Interviewer: The target is thiamine monophosphate synthase from Staphylococcus, with this sequence: MIIAVTPYELLTDQHIQRLNMIEPQIDGVLLRTPMTQLSLIEWLHALLQDEFPKSKVIIHTDITLAKRMGIQRLHFKEGDKQAFHLKETHPSYSVSMSVHHVESIIKAREHQLDFGLFGHVFPSASKQGKPPRTNAEVCAALSEQFPLIAIGGIDQHTVTQVNPKFIGMACIRSAFNIPIQVFDEMVQKWKMNKER

The starting nanobody is: QWQLVESGGGLVQAGGSLRLSCTASGFISDFAQVGWYRQTAGNEREWVAFILVGDFTRYADSVKGRFTISRDNAKNTVYLQMNSLKPEDTAVYYCAANRPFLFVLGAGYMDYWGQGTPVTVSS

A model of the two together, with the target as the first chain:
């Protein structure tokens, strides 16, 4: 599983063009953006008019927007109780959460969330000076029998070091800010690594 | 070109057991999520259970503790072991699958469906 996460900025036509190029290689795009609801709706209409699959769109937090657009994949920040309520009232929705430690993973599992985004697993420019998760922390998280997706510092060099017990990977810079040929290389390395 | 074929349905008394099988024409390991739905006359298909990549399992509240989903990649088969069956479990059971990781339980998101296998639980 490969999730592209938008950089935290206003989304433009250039982001749409990039998404259309990588669409065959990704299972979803997580829309993490400071845009207003109205601006994001307009951008989403443009994205979907370009035939990007609606089923690959993941809305961050905004349940009202997701329902208005007919999108049933949502992601929440760690500890956001809206995630737990949404999964209880709409069990057919895909509901995921950012998780940093075992206690949050256990809570997400107990509330039957669909997966967690666990990070950051490698050094990352967006987290300068913050150390990545240790091998002990990664192993403890992966032992909780809950689906986890690795995020943070994943590129063509680090992708082969992602623990194979992660069900997927997510990236921001590698999805949006590198040459497409380098992104394609990273994806092929990911697929080869999962085959081991 | 992918085909899913269910088997193992039938008539059983309340409290009994059945094992449903879903066999794929290609590699079942290529699907990120494989699951079971059921449908009674005049109603929408209801999600029953999923098995995900990494063998993570999920169950509807109505079947928890009674049903078990499992996968045998060597046989290209997903199983649904149904124990302690109730008359309310009477339905046509469908196997469904997706290649992409959607993690959505709604039937409208599933790309591949079997023909269904009827299950009748008599009181």
């Amino acid at each position: 599983m490969i999730i592209a996460v938008t950089p935290y900025e206003l989304l433009t036509d250039q982001h749409i063009q990039r998404l259309n190029m990588i669409e065959p290689q990704i299972d979803g795009v997580l829309l993490r953006t400071p845009m207003t609801q109205l601006s994001l709706i307009e951008w989403l209409h443009a994205l979907l008019q370009d035939e990007f699959p609606k089923s690959k769109v993941i809305i961050h937090t905004d349940i009202t927007l997701a329902k208005r657009m007919g999108i049933q994949r949502l992601h929440f920040k760690e500890g956001d109780k809206q995630a737990f309520h949404l999964k209880e009232t709409h069990p057919s929705y895909s509901v995921s959460m950012s998780v940093h430690h075992v206690e949050s993973i256990i809570k997400a599992r107990e509330h039957q969330l669909d997966f967690g985004l666990f990070g950051h697993v490698f050094p990352s420019a967006s987290k300068q000076g913050k150390p990545p998760r240790t091998n002990a922390e990664v192993c403890a998280a992966l032992s909780e029998q809950f689906p986890l997706i690795a995020i943070g510092g994943i590129d063509q060099h680090t992708v082969t070091q992602v623990n194979p017990k992660f069900i997927g990977m997510a990236c921001i810079r590698s999805a949006f800010n590198i040459p497409i040929q380098v992104f394609d290389e990273m994806v092929q390395k990911w697929k080869m690594n999962k085959e081991r | 070109q992918w085909q899913l074929v269910e088997s193992g349905g039938g008539l059983v008394q309340a409290g009994g057991s059945l094992r449903l099988s879903c066999t794929a024409s290609g590699f079942i390991s290529d699907f990120a999520q494989v699951g079971w739905y059921r449908q009674t006359a005049g109603n929408e298909r209801e999600w029953v259970a999923f098995i995900l990549v990494g063998d993570f399992t999920r169950y509807a509240d109505s079947v928890k503790g009674r049903f078990t989903i499992s996968r045998d990649n060597a046989k290209n088969t997903v199983y649904l072991q149904m124990n302690s069956l109730k008359p309310e479990d009477t339905a046509v059971y469908y196997c469904a699958a997706n290649r992409p990781f959607l993690f959505v339980l709604g039937a409208g998101y599933m790309d591949y469906w079997g023909q269904g296998t009827p299950v009748t639980v008599s009181s």

Designer: Every structure and every verdict on binding here is a prediction drawn from a modeled interface, and none is a measurement.

Interviewer: The first candidate carries P100->R in the binder's CDR3 loop. How does it fare?

Designer: It ranks worse, so the start remains the running best. The proline only grazes target D27. An arginine might seem a natural partner for that acid, but the variant has no reliable pose, so nothing shows such a pair forming.

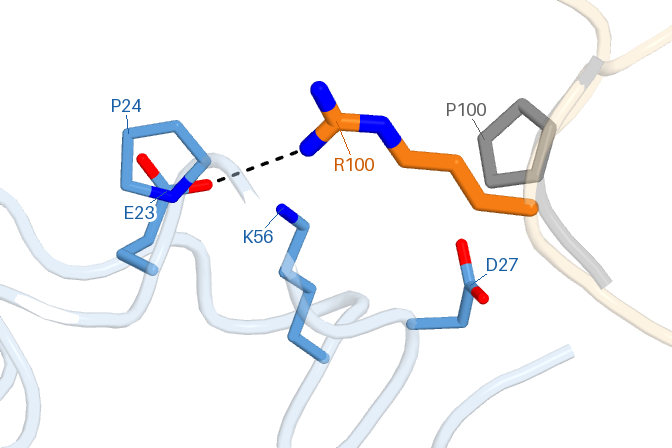
Binder mutation P100->R is shown with the old side chain in gray, the new one in orange, and target E23, P24, D27 and K56 in blue. The close-ups each come from a single predicted structure, whose polar contacts are dashed; the description keeps to bonds found in a majority of the models.

Interviewer: What about V53->N together with R58->S, both in CDR2?

Designer: That pair ranks far lower and is dropped. Binder V53 rests against target I167, while binder R58 forms a salt bridge with target D114 and hydrogen bonds to the backbone of target Q112 and L113. The variant cannot be placed with confidence. Short polar side chains may give up both kinds of contact, but the two effects cannot be separated here.

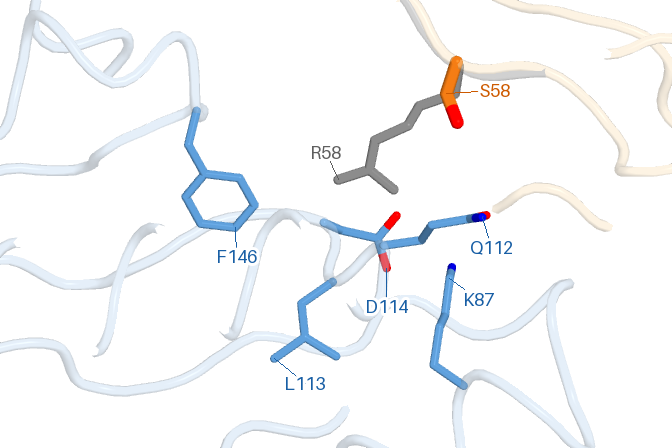
Binder R58->S is overlaid on the earlier pose, beside target K87, Q112, L113, D114 and F146.

Interviewer: Suppose two glycines gain side chains, with G54->L in CDR2 and G106->S in CDR3?

Designer: Predicted affinity is far higher, and this becomes the running best. Binder G54 has no steady partner, whereas leucine lies against target K165 and I167. Binder G106 only brushes target S92, whereas serine hydrogen bonds to target Q72 and S92. Added nonpolar packing and new polar bonds are both plausible gains, though neither mutation can claim the credit alone.

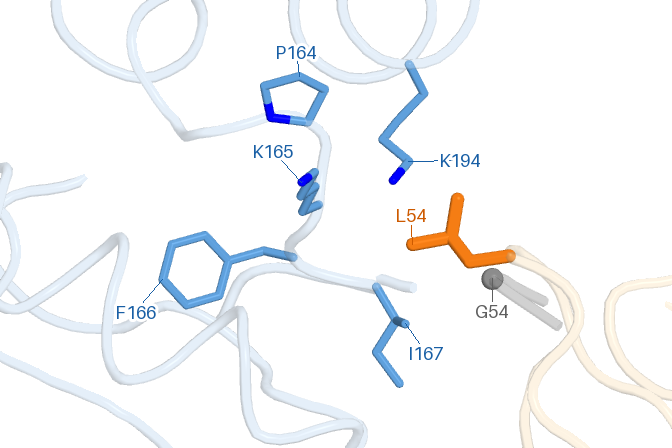
Binder G54->L appears with target P164, K165, F166, I167 and K194.

Interviewer: With those two carried forward, what does R58->W do?

Designer: It underperforms badly in silico. Binder R58 sits close to the like charge of target K87 but also pairs with target D114. Tryptophan would remove both the repulsion and the attraction, and its rigid ring may suit this polar patch poorly. Without a dependable pose, that remains an inference.

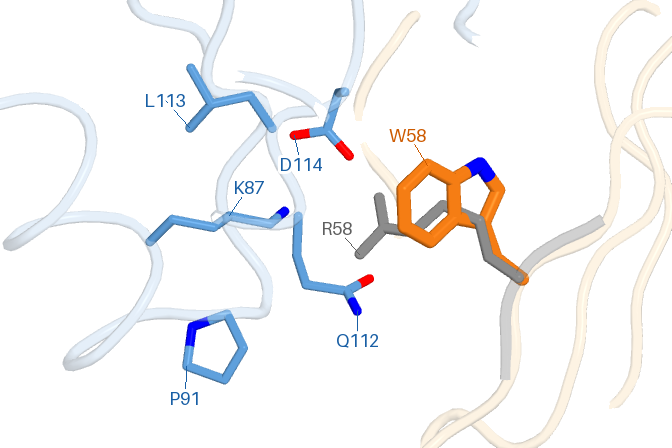
Binder R58->W is laid onto the earlier pose, among target K87, P91, Q112, L113 and D114.

Interviewer: And trimming two CDR3 aromatics, with F103->G and Y109->A?

Designer: The combination is predicted to be strongly deleterious. Binder F103 nestles against target M1, D114, F115 and I167, while glycine only skims the surface. Binder Y109 lies on target S55 and Q72 and hydrogen bonds to the backbone of target G70 and Q72, while alanine holds no steady contact. Binder F101 also loses target M1, and binder L105 and S106 lose contacts with target S92. The loop seems to loosen broadly, but this candidate cannot tell us which mutation is responsible.

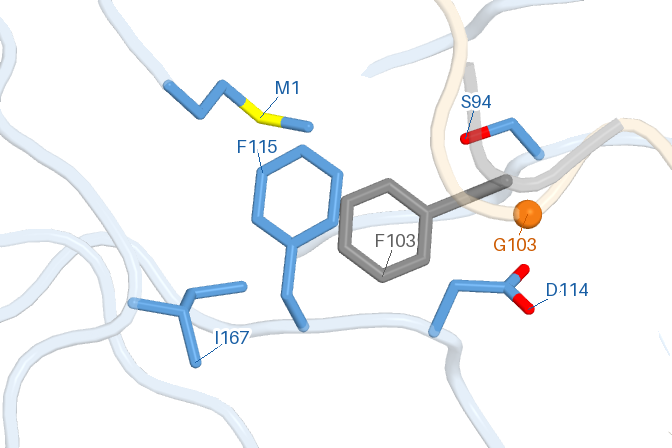
Binder F103->G is drawn with target M1, S94, D114, F115 and I167.

Interviewer: Back at binder position 100, how does P100->H compare?

Designer: It is predicted to be neutral, so the proline stays. In place of a faint touch on target D27, histidine both packs against and hydrogen bonds to target D27 and K56. Meanwhile, binder S106 loses its bond to target S92. The gains and the loss may cancel, a reminder that extra contacts need not raise a ranking.

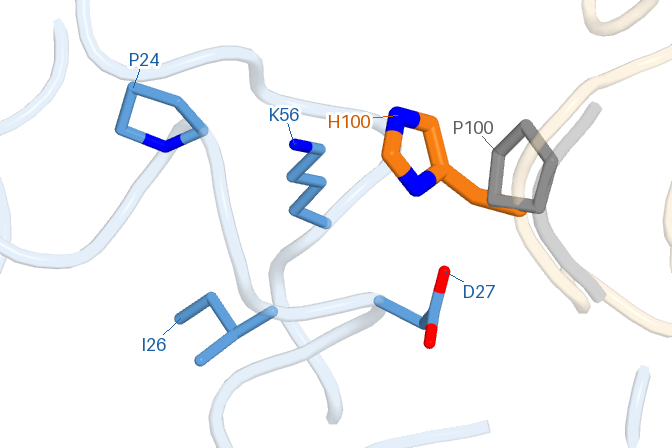
Binder P100->H is shown near target P24, I26, D27 and K56.

Interviewer: What happens with F103->N and S106->H in CDR3?

Designer: This candidate ranks far worse. Asparagine touches target D114 and bonds to its backbone, but lacks the phenylalanine's contacts with target M1, F115 and I167. Histidine barely reaches target Q72 and S92, where serine makes hydrogen bonds. Binder F101 picks up target F115, apparently without making up the difference. Either mutation could account for the drop.

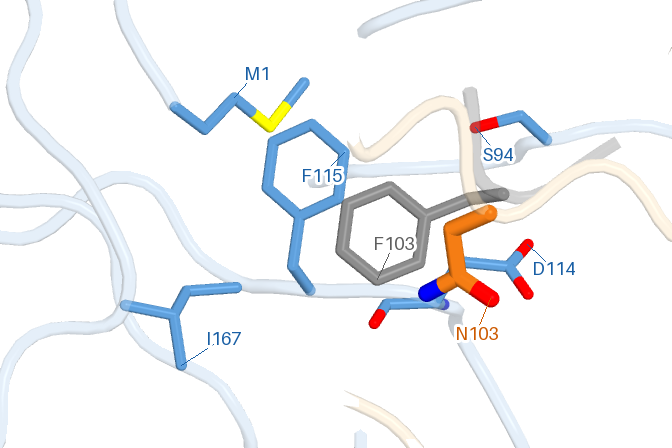
Binder F103->N appears beside target M1, S94, D114, F115 and I167.

Interviewer: How about F101->L on its own, in the same loop?

Designer: It ranks better and joins the running best. Both side chains rest on target M1, so the direct contact does not explain the gain. Binder F103 does add a contact with target S94, which suggests that the smaller leucine lets the loop settle differently while keeping a nonpolar partner for the methionine.

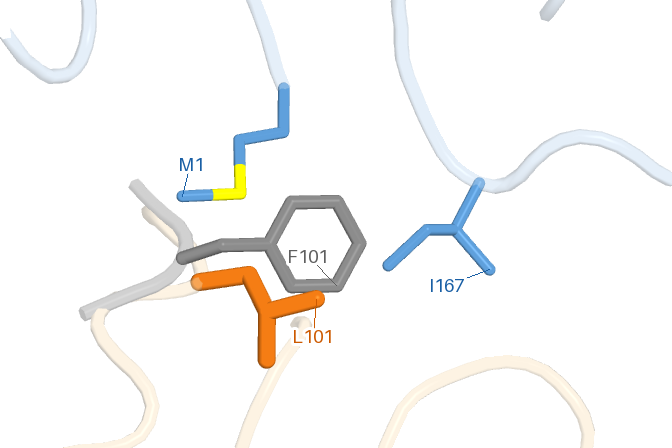
Binder F101->L is pictured with target M1 and I167.

Interviewer: The next candidate combines R58->N in CDR2 with Y109->Q in CDR3. Where does it land?

Designer: It ranks far below the running best. There, binder R58 bonds to the backbone of target L113 and pairs with target D114, and binder Y109 covers target S55 and Q72. Amides can hydrogen bond, but they supply neither a charge nor a ring. The variant's pose is too uncertain to show what is lost.

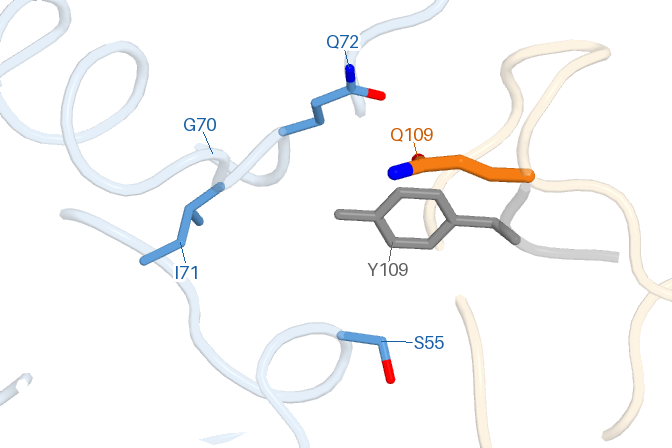
Binder Y109->Q is shown with target S55, G70, I71 and Q72.

Interviewer: What if the arginine side chain is simply removed, with R58->G?

Designer: Predicted affinity is much lower. Glycine has nothing with which to reach target L113 and D114, and it may also make the binder's backbone more flexible. No trustworthy pose emerges, so both explanations are tentative.

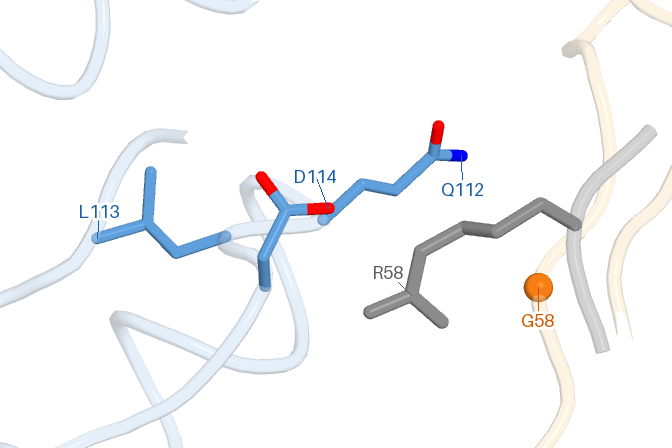
Binder R58->G is drawn beside target Q112, L113 and D114.

Interviewer: How do L101->Y and F103->L do together?

Designer: They underperform in silico, and neither is kept. Tyrosine at binder position 101 meets target M1 just as leucine does. Leucine at binder position 103 retains target M1 and F115 but gives up target S94, D114, P147 and I167. It may occupy the site less productively, or the cost may come from putting a ring back at 101.

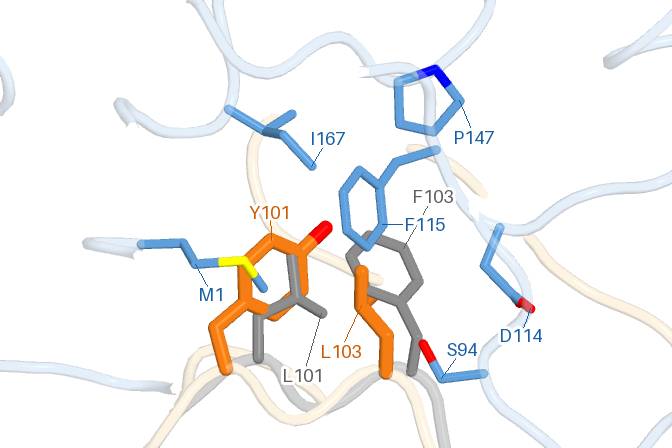
Binder L101->Y and F103->L appear with target M1, S94, D114, F115, P147 and I167.

Interviewer: And Y109->N as a single mutation?

Designer: That ranks lower. The tyrosine lies against target S55 and Q72, whereas asparagine scarcely meets Q72, and binder S106 loses its hydrogen bond to target S92. The broad ring probably supplies a packing surface that a short amide cannot, and it may steady the neighboring part of CDR3.

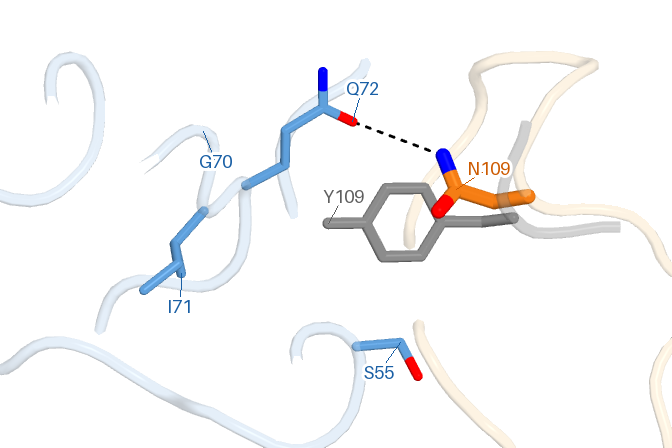
Binder Y109->N is pictured near target S55, G70, I71 and Q72.

Interviewer: What does R58->Y give in CDR2?

Designer: A far worse ranking, so arginine stays. Tyrosine does hydrogen bond to the backbone of target D114, but the salt bridge to that residue and the bond to the backbone of target L113 are gone. A hydrogen bond alone seems a poor substitute for arginine's combination of flexible reach, charge and donor groups.

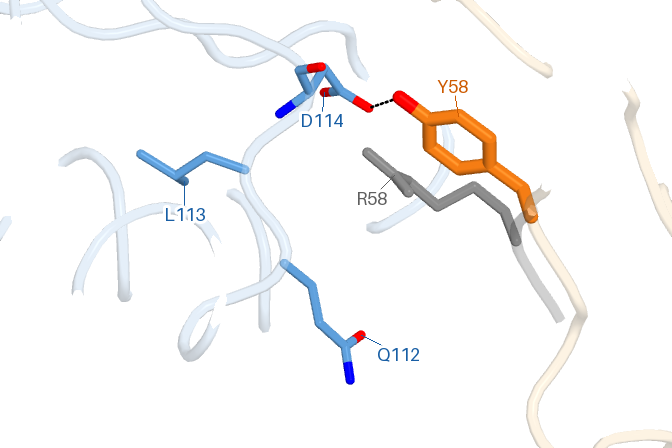
Binder R58->Y is shown against target Q112, L113 and D114.

Interviewer: Now F103->G appears by itself, with binder Y109 intact. What is the result?

Designer: It outperforms the running best in silico and takes its place. The phenylalanine packs against target M1, S94, D114, F115, P147 and I167, while glycine only brushes target K87, S92, Y93, S94 and D114. CDR2 changes partners too. Binder V53 and L54 leave target I167, the valine for target P147 and the leucine for target Q145 and F146, and binder R58 loses its salt bridge. Removing the ring may allow a better overall fit. This casts suspicion on Y109->A in the earlier pairing, although that candidate also differs at binder position 101.

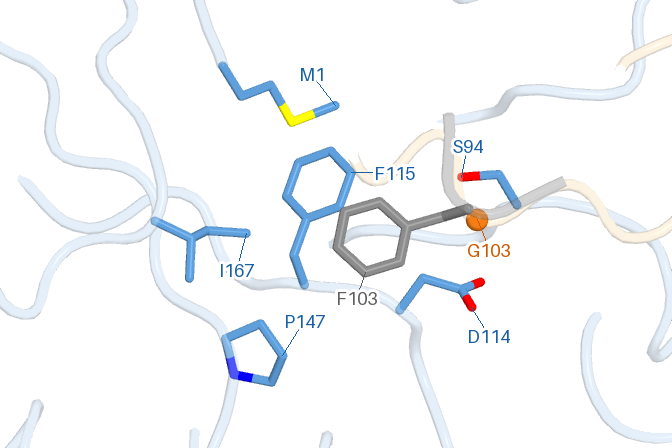
Binder F103->G is drawn among target M1, S94, D114, F115, P147 and I167.

Interviewer: Right beside that glycine, what is the effect of L102->P?

Designer: It is predicted to be highly deleterious. Binder L102 hydrogen bonds to target S94 through its backbone. Proline has no amide hydrogen and restricts backbone angles, so it could disrupt that bond or the loop shape supporting it. There is no reliable pose to confirm either.

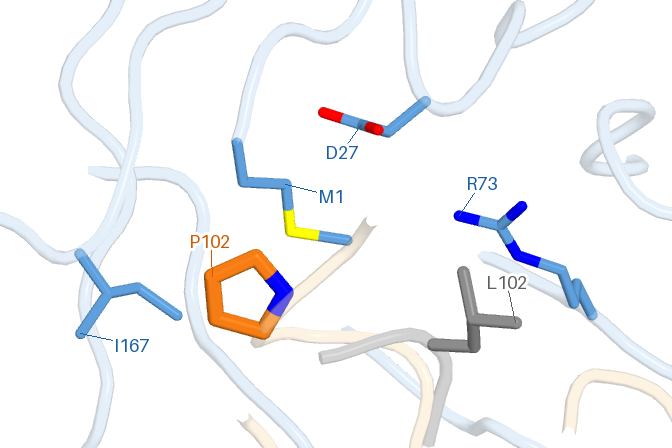
Binder L102->P is overlaid on the earlier pose, with target M1, D27, R73 and I167.

Interviewer: What about D30->R in CDR1 with P100->A in CDR3?

Designer: The pair ranks much lower. Binder D30 has no stable target contact, and arginine gains a salt bridge with target E195. Alanine rests on target D27, as the proline now does. These contacts do not explain the drop. Losing proline's rigidity is one possibility, but the charge reversal could also be responsible.

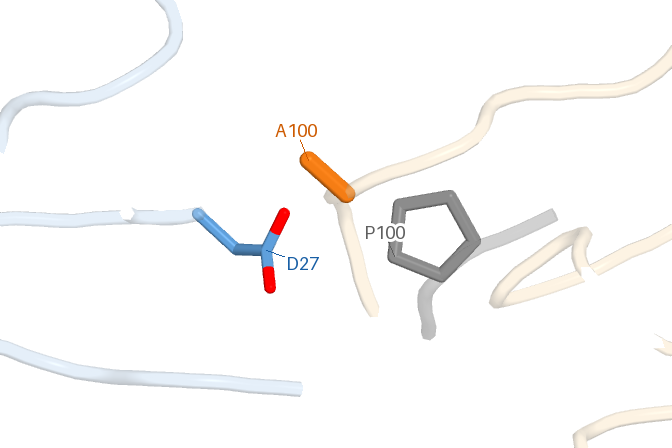
Binder P100->A appears next to target D27.

Interviewer: How does CDR3 respond to V104->I plus Y109->G?

Designer: Predicted affinity falls sharply. Binder V104 fits against target Q72, R73 and S94, and binder Y109 lies on target S55, Q72 and R73 while bonding to the Q72 backbone. Isoleucine could crowd this shared patch, and glycine would leave part of it bare. The variant has no well-defined placement, and neither effect is isolated.

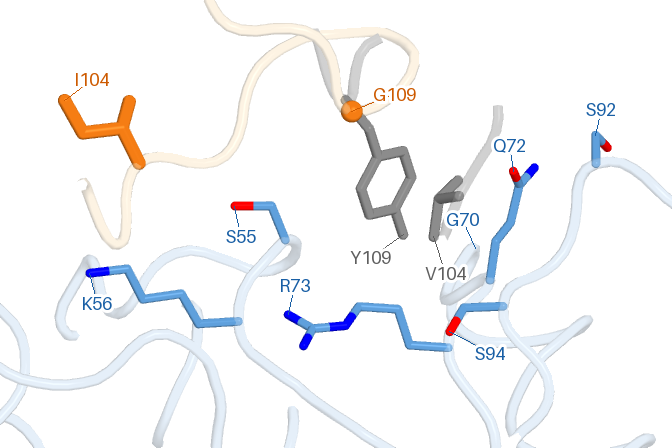
Binder V104->I and Y109->G are laid onto the earlier pose, near target S55, Q72, R73 and S94.

Interviewer: And Y109->K?

Designer: It ranks far worse, leaving the running best unchanged. Lysine lacks the flat ring that meets target S55, Q72 and R73, and it would bring a positive charge near that arginine. Lost packing and repulsion are reasonable guesses, since the modeled pose is unreliable.

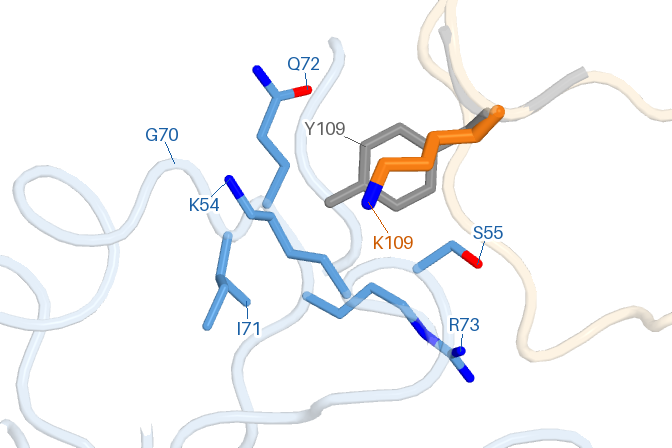
Binder Y109->K is superimposed on the earlier pose, beside target K54, S55, G70, I71, Q72 and R73.

Interviewer: Which design comes out best overall?

Designer: The one carrying G54->L, F101->L, F103->G and G106->S. It ranks far better than the start, and its interface is predicted with confidence. Its sequence is: QWQLVESGGGLVQAGGSLRLSCTASGFISDFAQVGWYRQTAGNEREWVAFILVLDFTRYADSVKGRFTISRDNAKNTVYLQMNSLKPEDTAVYYCAANRPLLGVLSAGYMDYWGQGTPVTVSS

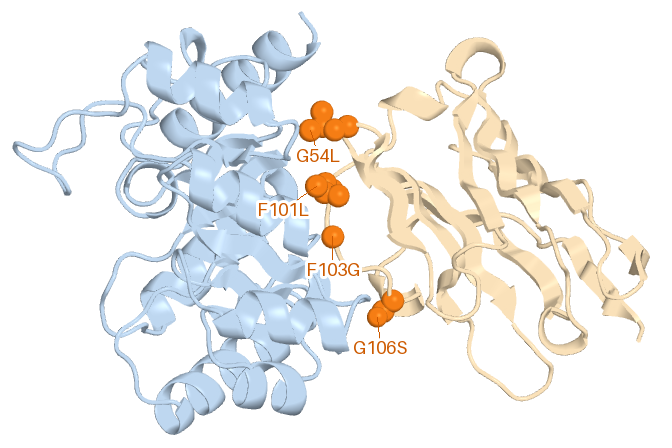
The whole final complex shows the target in pale blue and the binder in pale orange, with side chains that differ from the start as orange spheres.

Interviewer: So what does this target want from a binder?

Designer: In CDR2, the predictions favor nonpolar side chains at V53, L54 and F56, gathered around the target's Q145 to P147 stretch. They also favor arginine at binder position 58, where every replacement ranks far lower. In the final model it bonds to the backbone of target Q112 without the salt bridge, so charge pairing may be only part of its value.

In CDR3, they favor leucine at 101, which ends up on target P147 and I167, and glycine at 103 when the rest of this loop is in place. Binder V104 and the ring of Y109 cover target Q72 and R73, and the small polar S106 bonds to target Q72. The backbones of binder L102 and L105 bond to target S94 and S92, respectively, with framework W47 resting on target P91 and S92.

The predictions argue against proline at binder position 102 and against trading Y109 for a small, amide or positively charged side chain, and they show no gain from replacing binder P100. They also caution against judging a residue by its own contacts, since removing a well-packed side chain can leave the whole interface ranking higher.